The starting design was a nanobody (VHH) of 116 residues, set against a 3-hydroxyisobutyrate dehydrogenase-like NAD-binding domain-containing protein from Synergistales. The target sequence may represent just one domain of that protein.

Target sequence: MFFIGEEVGMGQSMKAVNQLLFGVQMVAMAEAVVFAEKSGIPPNRVFEVISNCAGCSNVFMSRMPSVIKRDFSTRSTLDIQVKDMNICLQAGEKNQAPLFLTSVAKEIFKLARKDIDPREDSSAVVKFYENLAGVDPEKL

Starting nanobody: EVQLVESGGGQVETGGSLRLSCQASGSLLDDDALAWFRQRPGKEREFVATIQVGNSVLTYGSSVKGRFTISRDNAKSTVYLQMNSLKPEDTAVYYCYANNEWFNSWGQGTQVTVSS

Co-folded model of the target and the binder:
Amino acid sequence: MFFIGEEVGMGQSMKAVNQLLFGVQMVAMAEAVVFAEKSGIPPNRVFEVISNCAGCSNVFMSRMPSVIKRDFSTRSTLDIQVKDMNICLQAGEKNQAPLFLTSVAKEIFKLARKDIDPREDSSAVVKFYENLAGVDPEKL
Amino acid sequence: EVQLVESGGGQVETGGSLRLSCQASGSLLDDDALAWFRQRPGKEREFVATIQVGNSVLTYGSSVKGRFTISRDNAKSTVYLQMNSLKPEDTAVYYCYANNEWFNSWGQGTQVTVSS
């Protein structure tokens, strides 16, 4: 899909805002899934229930199916998330905009790609959380 | 902005089948998250099925798994929901949903009524 119709200057700033939310929400989703798994709630049940709750987001809807199927092929990679978080943080530093959650998300993506193929989809960040918590998704 | 228009709804007897279609106003890409939701009378909208990454990532709600099949045809900008072995509890307004990094869109809905 070719990009169409953005305002000059505003379009690039708005892309950064969108990518900030995308990256932060991806990390939040991964953390929430593993939190649920530690309580004995499988990812498919989390998806079925939370898709109808206030905690749902477009990121949650678009990426939980990949987590459930363990299919982390294609789309937006872990490496891209590190790059996008850096772009957001650089802009925030220049404009004096405080970015706490973005900083945490960046570091989590950086740590995740140490043990996870950085070309996998960014939702593979769930594997980072699974490893930290000692969760085996195959045994749920 | 992408508009989504559902069709194929109607009335069918228990055990019957229907095929829903969702026409998108723009091109659909493999990376687009495409899904069907439904809203049963007096209930909150609930997840039915999703298809992502072309046809490689498919997930179904527990109440429809094994009976419903989601598919897509990007050349026709169309998403389908094949509904087999329909039950009265499948009576709902069915909504098409599309999402990517830049947009999300909901269709207006199509009514499916399953009679006893």

Every structure here was computed, and every verdict on binding was a prediction from a modelled interface, never a measurement. Residues are numbered sequentially along each chain, without an antibody numbering scheme.

The nanobody lay across a mostly helical surface. Its CDR3 loop met the target's K15, N18, F22 and N58, while CDR1 and CDR2 covered the target's M61, S62 and P65 and reached the loop residues D71 and R75. The framework also took part, touching the target's F47, E48, N52 and M61. Each round made one or two swaps in the best design so far.

## Round 1: V53A

V53A shortened a CDR2 valine that packed against the target's R75. The predicted affinity was about equal to that of the starting design, which was kept. A53 had no lasting contact, while the binder's V57 picked up the target's K69. The valine's contact was probably dispensable or easily offset.

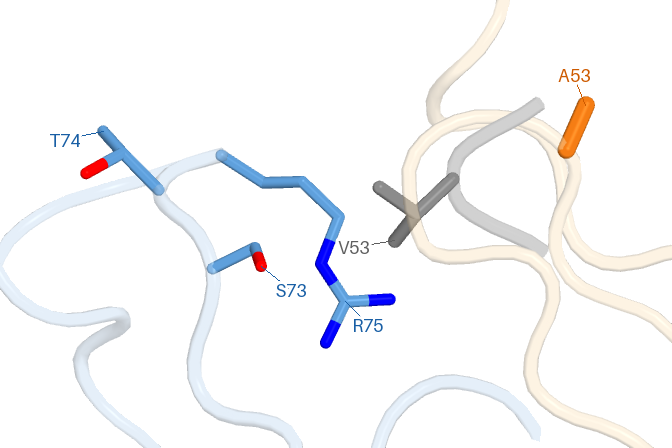
V53A beside the target's S73, T74 and R75, with the old side chain gray, the new one orange and target residues blue. Throughout, dashed lines are the polar contacts of just the one model drawn; the discussion ignores those that don't recur across predictions.

## Round 2: D31L

D31L put leucine in place of a CDR1 aspartate that rested on the target's R75. According to the prediction, this made the binder far better at holding the target, and the swap was carried forward.

L31 made no steady contact itself, but CDR2 shifted. The binder's Q52 gained a hydrogen bond to the target's S66, and its N55 and V57 settled against the target's D71 and K69. Meanwhile the binder's T50 left the target's P65, and Q52 gave up its bond to the target's M61 backbone and its packing on S62. The benefit may have come indirectly through this reseating, though the contacts do not explain its size.

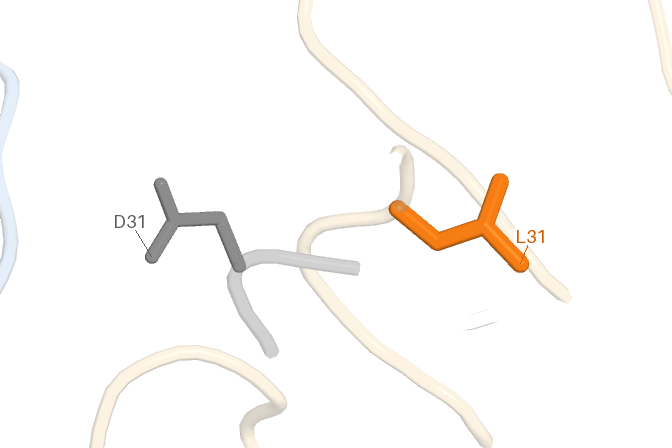
D31L, with the old binder laid onto the new pose and no target residue near enough to draw.

## Round 3: W102Q

W102Q replaced the CDR3 tryptophan lying against the target's M1, K15 and N18. For this variant, binding probably deteriorated sharply, and it was dropped. Q102 found no steady partner, and the binder's F37 lost the target's S51. A broad indole ring can cover the aliphatic parts of lysine and methionine, which a smaller, polar glutamine apparently could not do.

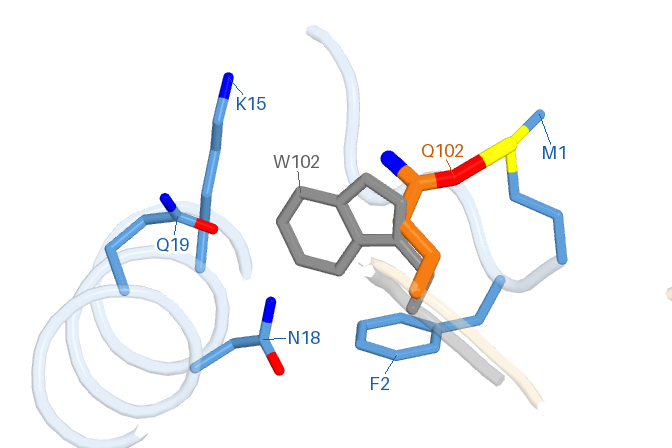
W102Q with the target's M1, K15, N18 and Q19.

## Round 4: F103Y

F103Y added a hydroxyl to a CDR3 phenylalanine that only grazed the target's N58. For the binder carrying it, the predicted association was on par with the best design so far, so phenylalanine stayed. Y103 hydrogen-bonded to the target's N58 through its backbone. That bond needs no particular side chain, which may be why the hydroxyl added nothing.

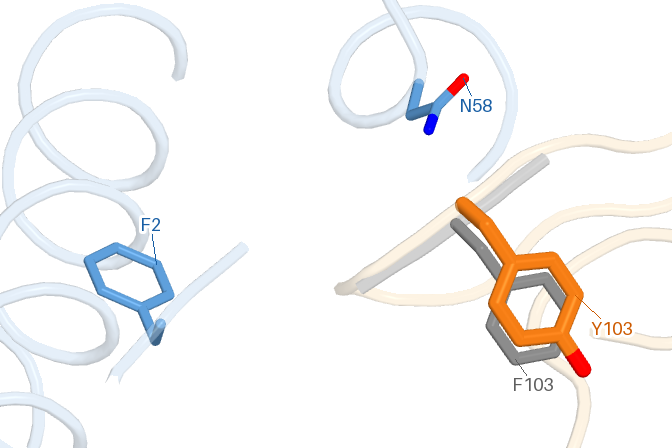
F103Y with the target's F2 and N58.

## Round 5: T50D

T50D placed an acid at the base of CDR2, where threonine packed on the target's F47. Predicted binding was far down against the best design so far, and the swap was discarded. D50 still touched that ring, and the binder's L58 gained a backbone bond to the target's K69. The likely cost was stripping water from a charge beside the target's nonpolar F47, M61 and P65.

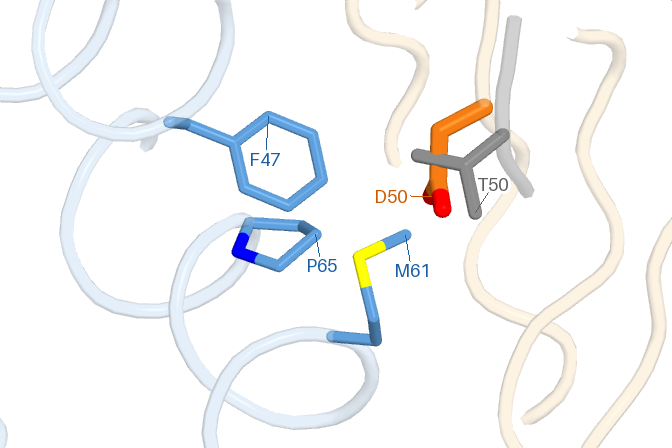
T50D with the target's F47, M61 and P65.

## Round 6: T59P

T59P changed another CDR2 threonine that leaned on the target's F47. The modelled affinity trailed that of the best design so far, so threonine was retained. P59 merely brushed the target's N44. The binder's Q52 lost its bond to the target's S66 and its V57 left the target's D71, although its E101 gained a bond to the target's Q19. Proline restricts the backbone and lacks an amide hydrogen, so it may have distorted the strand supporting CDR2.

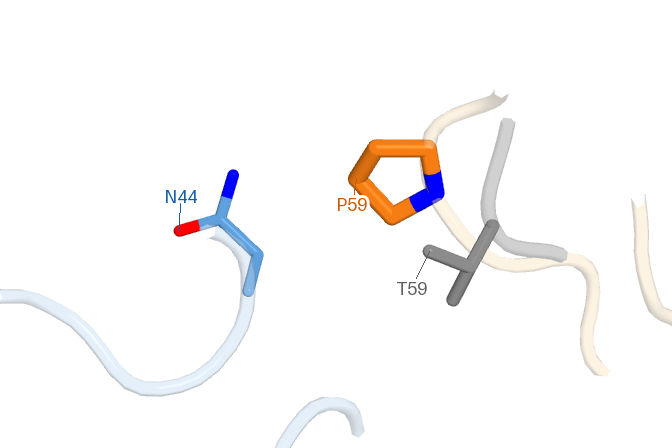
T59P near the target's N44, with the old binder laid onto the new pose.

## Round 7: T50R

T50R brought a long, positive side chain to the threonine site against the target's F47. The prediction made this binder far worse at holding the target, and it was set aside. No reliable pose emerged, so there were no contacts to read. Taken with T50D, this suggested that the site tolerated neither sign of charge, and arginine's bulk may have added to the trouble.

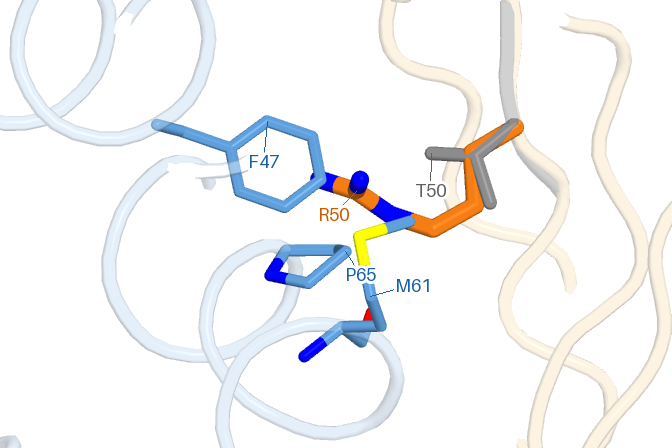
T50R laid onto the earlier design's pose, with the target's F47, M61 and P65.

## Round 8: Q52D

Q52D substituted a shorter, charged residue for the CDR2 glutamine that hydrogen-bonded to the target's S66 and to the backbone of its S62. Binding probably weakened greatly, and the variant was not kept. D52 retained the S66 bond only. The binder's V57 left the target's P65, while its D32 met the target's R75. Aspartate was plausibly too short to fill the site and too costly to shield from water there.

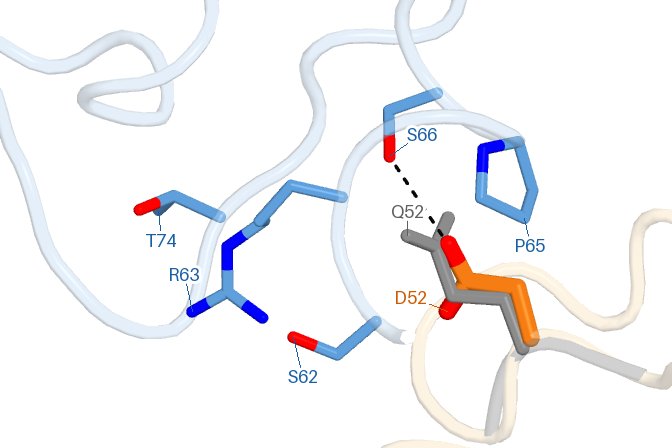
Q52D with the target's S62, R63, P65 and S66.

## Round 9: E101P

E101P altered a CDR3 glutamate that packed on the target's F22 and bonded through its backbone to the target's N18. The computed association was disfavored relative to the best design so far, and glutamate remained. P101 kept the backbone bond but lost the ring contact. Glutamate's methylene groups probably supplied packing that proline could not reach out to provide.

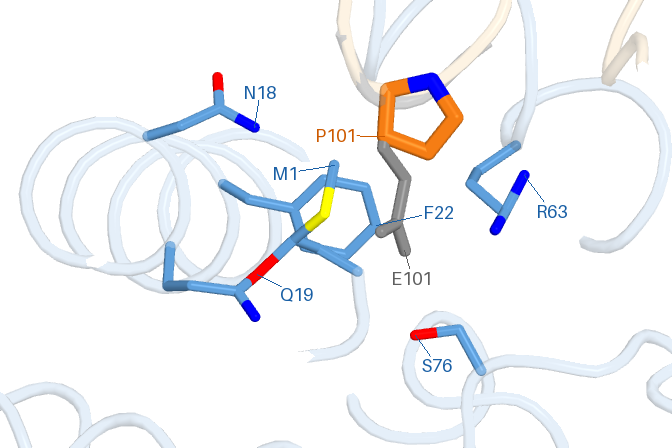
E101P with the target's N18, Q19 and F22.

## Round 10: Q52G

Q52G removed the side chain of the glutamine bonded to the target's S62 and S66. Predicted binding went down, and the best design so far stood. G52 had no lasting contact, and new ones from the binder's T50 to the target's P65 and from its L58 to the target's K69 did not compensate. The drop was smaller than with aspartate, suggesting that a gap here cost less than a misplaced charge.

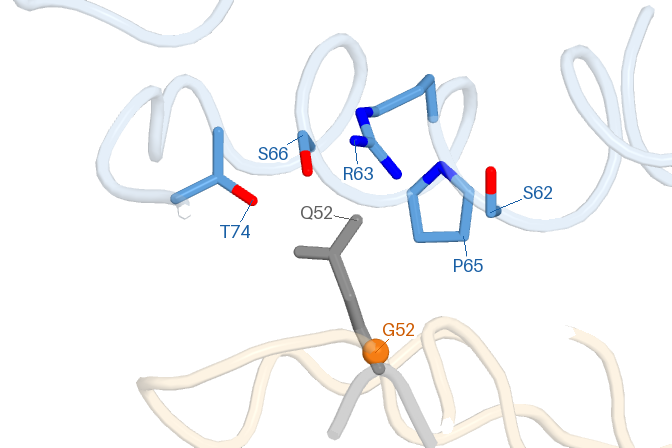
Q52G with the target's S62, P65 and S66.

## Round 11: A35I

A35I enlarged an alanine at the end of CDR1 that had no steady target contact. The expected affinity fell short of the best design so far, and alanine was kept. I35 reached the target's M61, but the binder's Y97 lost that same methionine, and its F37 and N99 stopped packing on the target's S51 and N58. The branched side chain seems to have crowded out its neighbors.

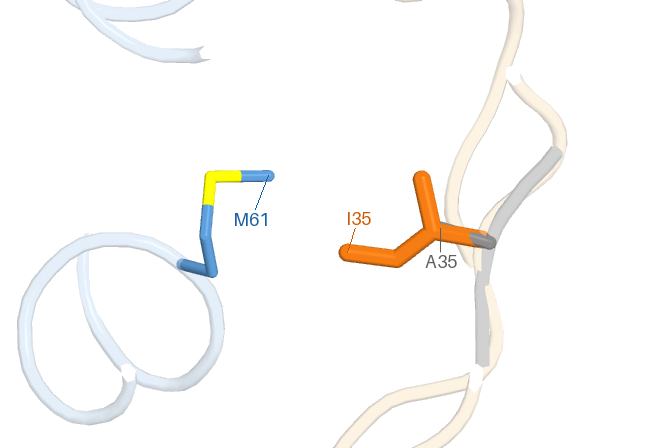
A35I with the target's M61.

## Round 12: V57F

V57F put an aromatic ring where a CDR2 valine nestled against the target's P65, K69 and D71. According to the prediction, the binder held the target less well, so valine stayed. F57 kept P65 and K69 but lost D71, and a backbone bond to the target's N52 passed from the binder's R45 to its F47. Compact valine probably fitted this junction of helix and loop more closely.

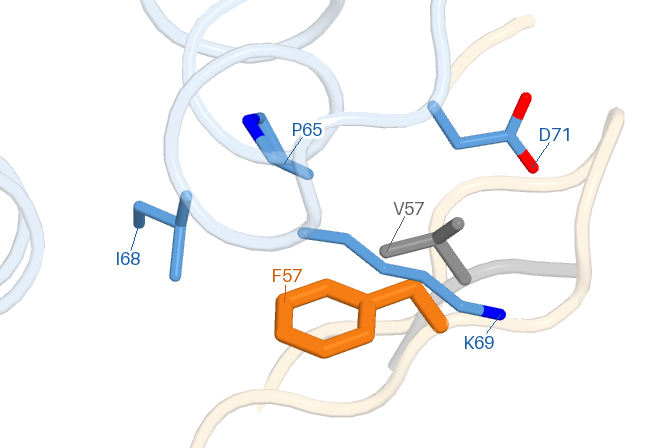
V57F with the target's P65, I68, K69 and D71.

## Round 13: N55Y

N55Y replaced a CDR2 asparagine that packed on the target's D71 and hydrogen-bonded to its backbone. For this variant, binding probably deteriorated, and it went no further. Y55 moved along the target's loop, bonding to the S73 backbone and packing on S73 and T74. Those contacts apparently did not repay the loss of a short amide fitted against D71.

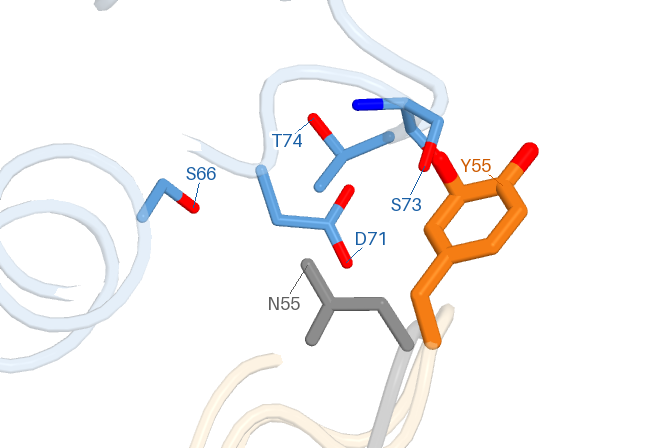
N55Y with the target's D71, S73 and T74.

## Round 14: N55T+E101W

N55T+E101W changed both the asparagine at the target's D71 and the glutamate at the target's N18 and F22. For the binder carrying the pair, the predicted association was strongly disfavored, and both swaps were dropped. The model found no dependable pose. Threonine might have missed the backbone bond, or tryptophan might have crowded CDR3, but the two effects could not be separated.

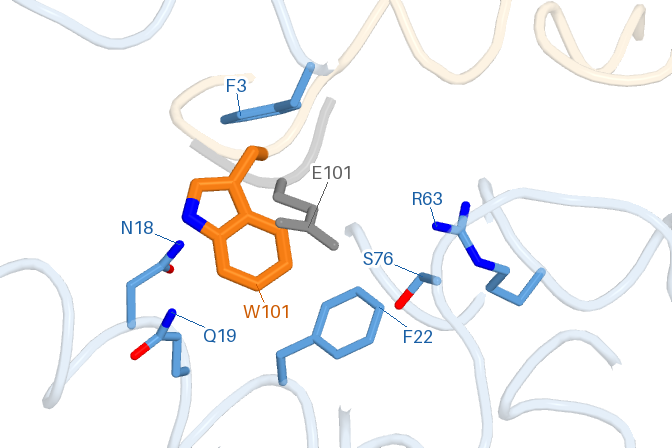
E101W with the target's N18, Q19, F22 and R63.

## Round 15: T50K+F103H

T50K+F103H put lysine at the threonine against the target's F47, and histidine at the phenylalanine grazing the target's N58. Predicted binding was far below the best design so far, and neither swap was kept. The pose was again uncertain. The result agreed with the earlier charged residues at the binder's position 50, although histidine may have contributed.

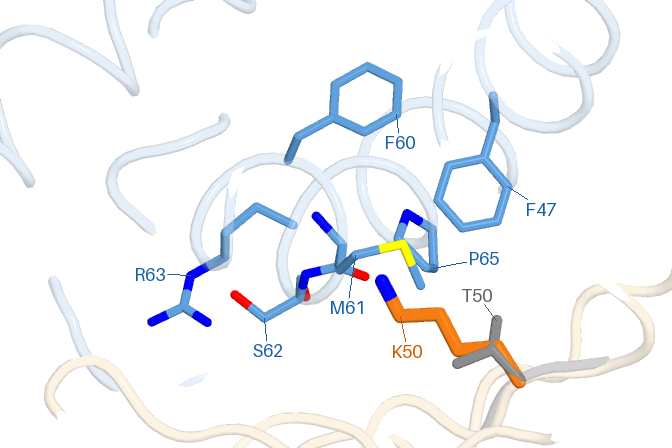
T50K laid onto the earlier design's pose, with the target's F47, M61 and P65.

## Round 16: G54F

G54F gave an aromatic ring to a CDR2 glycine that scarcely reached the target's T74. The predicted affinity exceeded that of the best design so far, and G54F was carried forward alongside D31L. F54 packed on the target's S73, T74 and R75. Covering this loop, where a flat ring can lie along arginine, probably outweighed losing the binder's N55 packing on the target's D71 and its Y97 bond to the target's N58.

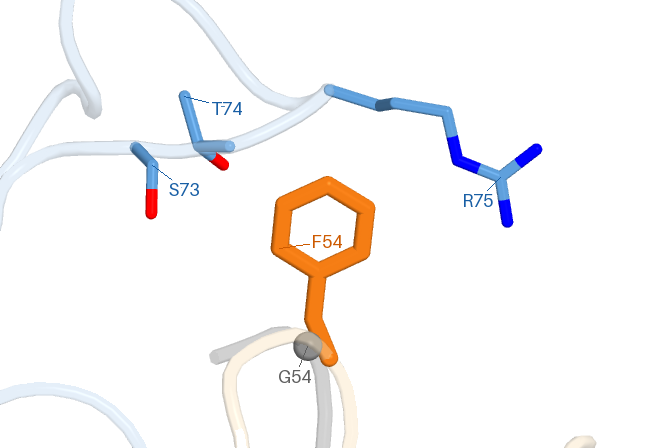
G54F with the target's S73, T74 and R75.

## Round 17: Q52L+L58E

Q52L+L58E made two changes in CDR2. The glutamine had bonded to the target's S62 and S66 and packed on its P65, while the leucine had only skimmed the target's K69. According to the prediction, the pair made the binder better at holding the target, and both were carried forward.

L52 packed on the target's S62 and P65, and the binder's N55 took over the bond to the target's S66. The binder's T50 regained the target's P65, and its F54 moved from the target's S73 and T74 toward R63. E58 still hardly touched K69. Leucine may have filled the site without a charge, unlike glycine or aspartate, and glutamate may have felt the lysine's attraction from a distance. Neither swap was tested alone, so the credit belonged to the pair.

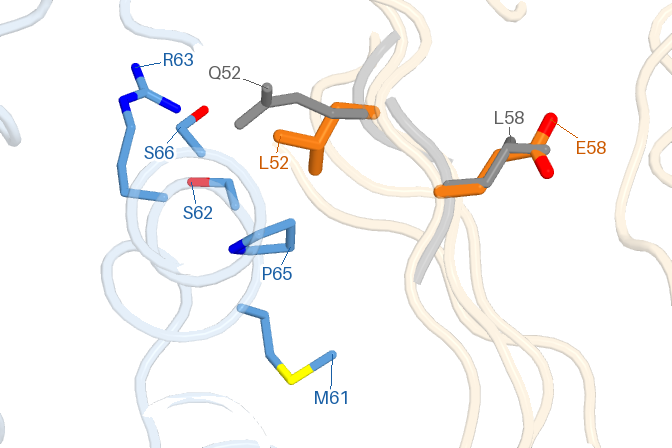
Q52L+L58E with the target's M61, S62, R63, P65 and S66.

## Round 18: F54E+E58L

F54E+E58L replaced the ring lying on the target's R63 and R75 with an acid, and restored leucine where glutamate skimmed the target's K69. Binding probably deteriorated, and the pair was not adopted.

E54 formed a salt bridge with the target's R75, bonded to its backbone and packed on T74, while L58 stayed at the fringe of K69. However, the binder's N55 lost its bonds to the target's S66 and D71. An exposed salt bridge may have been worth less than the ring and those bonds, though the reversal at position 58 could also have mattered.

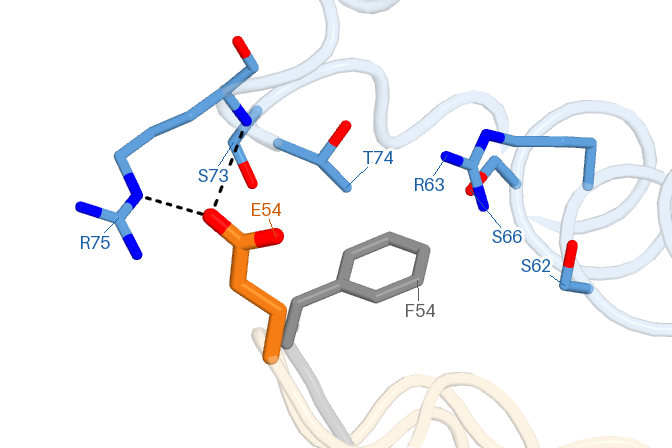
F54E with the target's R63, S66, T74 and R75.

## What the predictions favored

The best design overall came from round 17 and carried D31L+Q52L+G54F+L58E. It was predicted to bind far better than the start, with a confidently modelled interface.

Final nanobody: EVQLVESGGGQVETGGSLRLSCQASGSLLDLDALAWFRQRPGKEREFVATILVFNSVETYGSSVKGRFTISRDNAKSTVYLQMNSLKPEDTAVYYCYANNEWFNSWGQGTQVTVSS

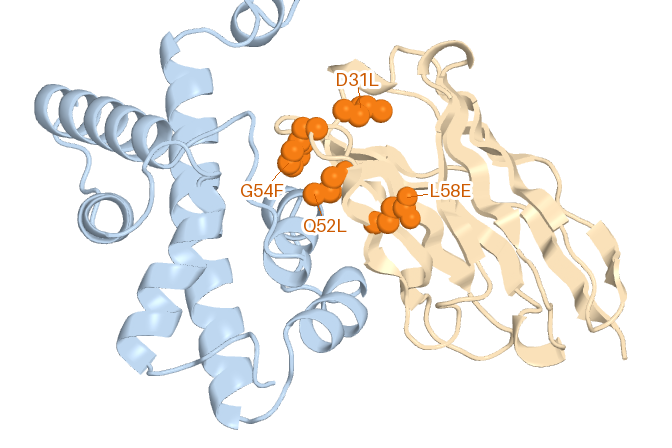
The whole final complex, with the target pale blue, the binder pale orange and the side chains that differ from the start as orange spheres.

The predictions favored uncharged packing over the target's F47, M61 and P65. On the binder, that meant small T50 and A35, unbranched room for F37 and Y97, threonine at 59 and compact V57. Leucine fitted at 52, though it was tested only with E58.

Toward the target's D71 to R75 loop, they favored an aromatic ring at the binder's position 54 and a short amide at 55. Leucine was preferred to aspartate at 31. In the final model its backbone bonded to the target's R75, and the binder's D32 supplied a salt bridge to that arginine.

In CDR3, the favored arrangement kept W102 against the target's K15 and N18 and E101 against its F22, with the binder's N99, N100, F103 and N104 hydrogen-bonding to the target's N58. The framework added bonds from the binder's R45 and S62 to the target's N52 and E48. The changes to avoid, by these predictions, were charge at the binder's position 50, aspartate or glycine at 52, proline at 59 or 101, extra bulk at 35, 55 or 57, and loss of the tryptophan at 102.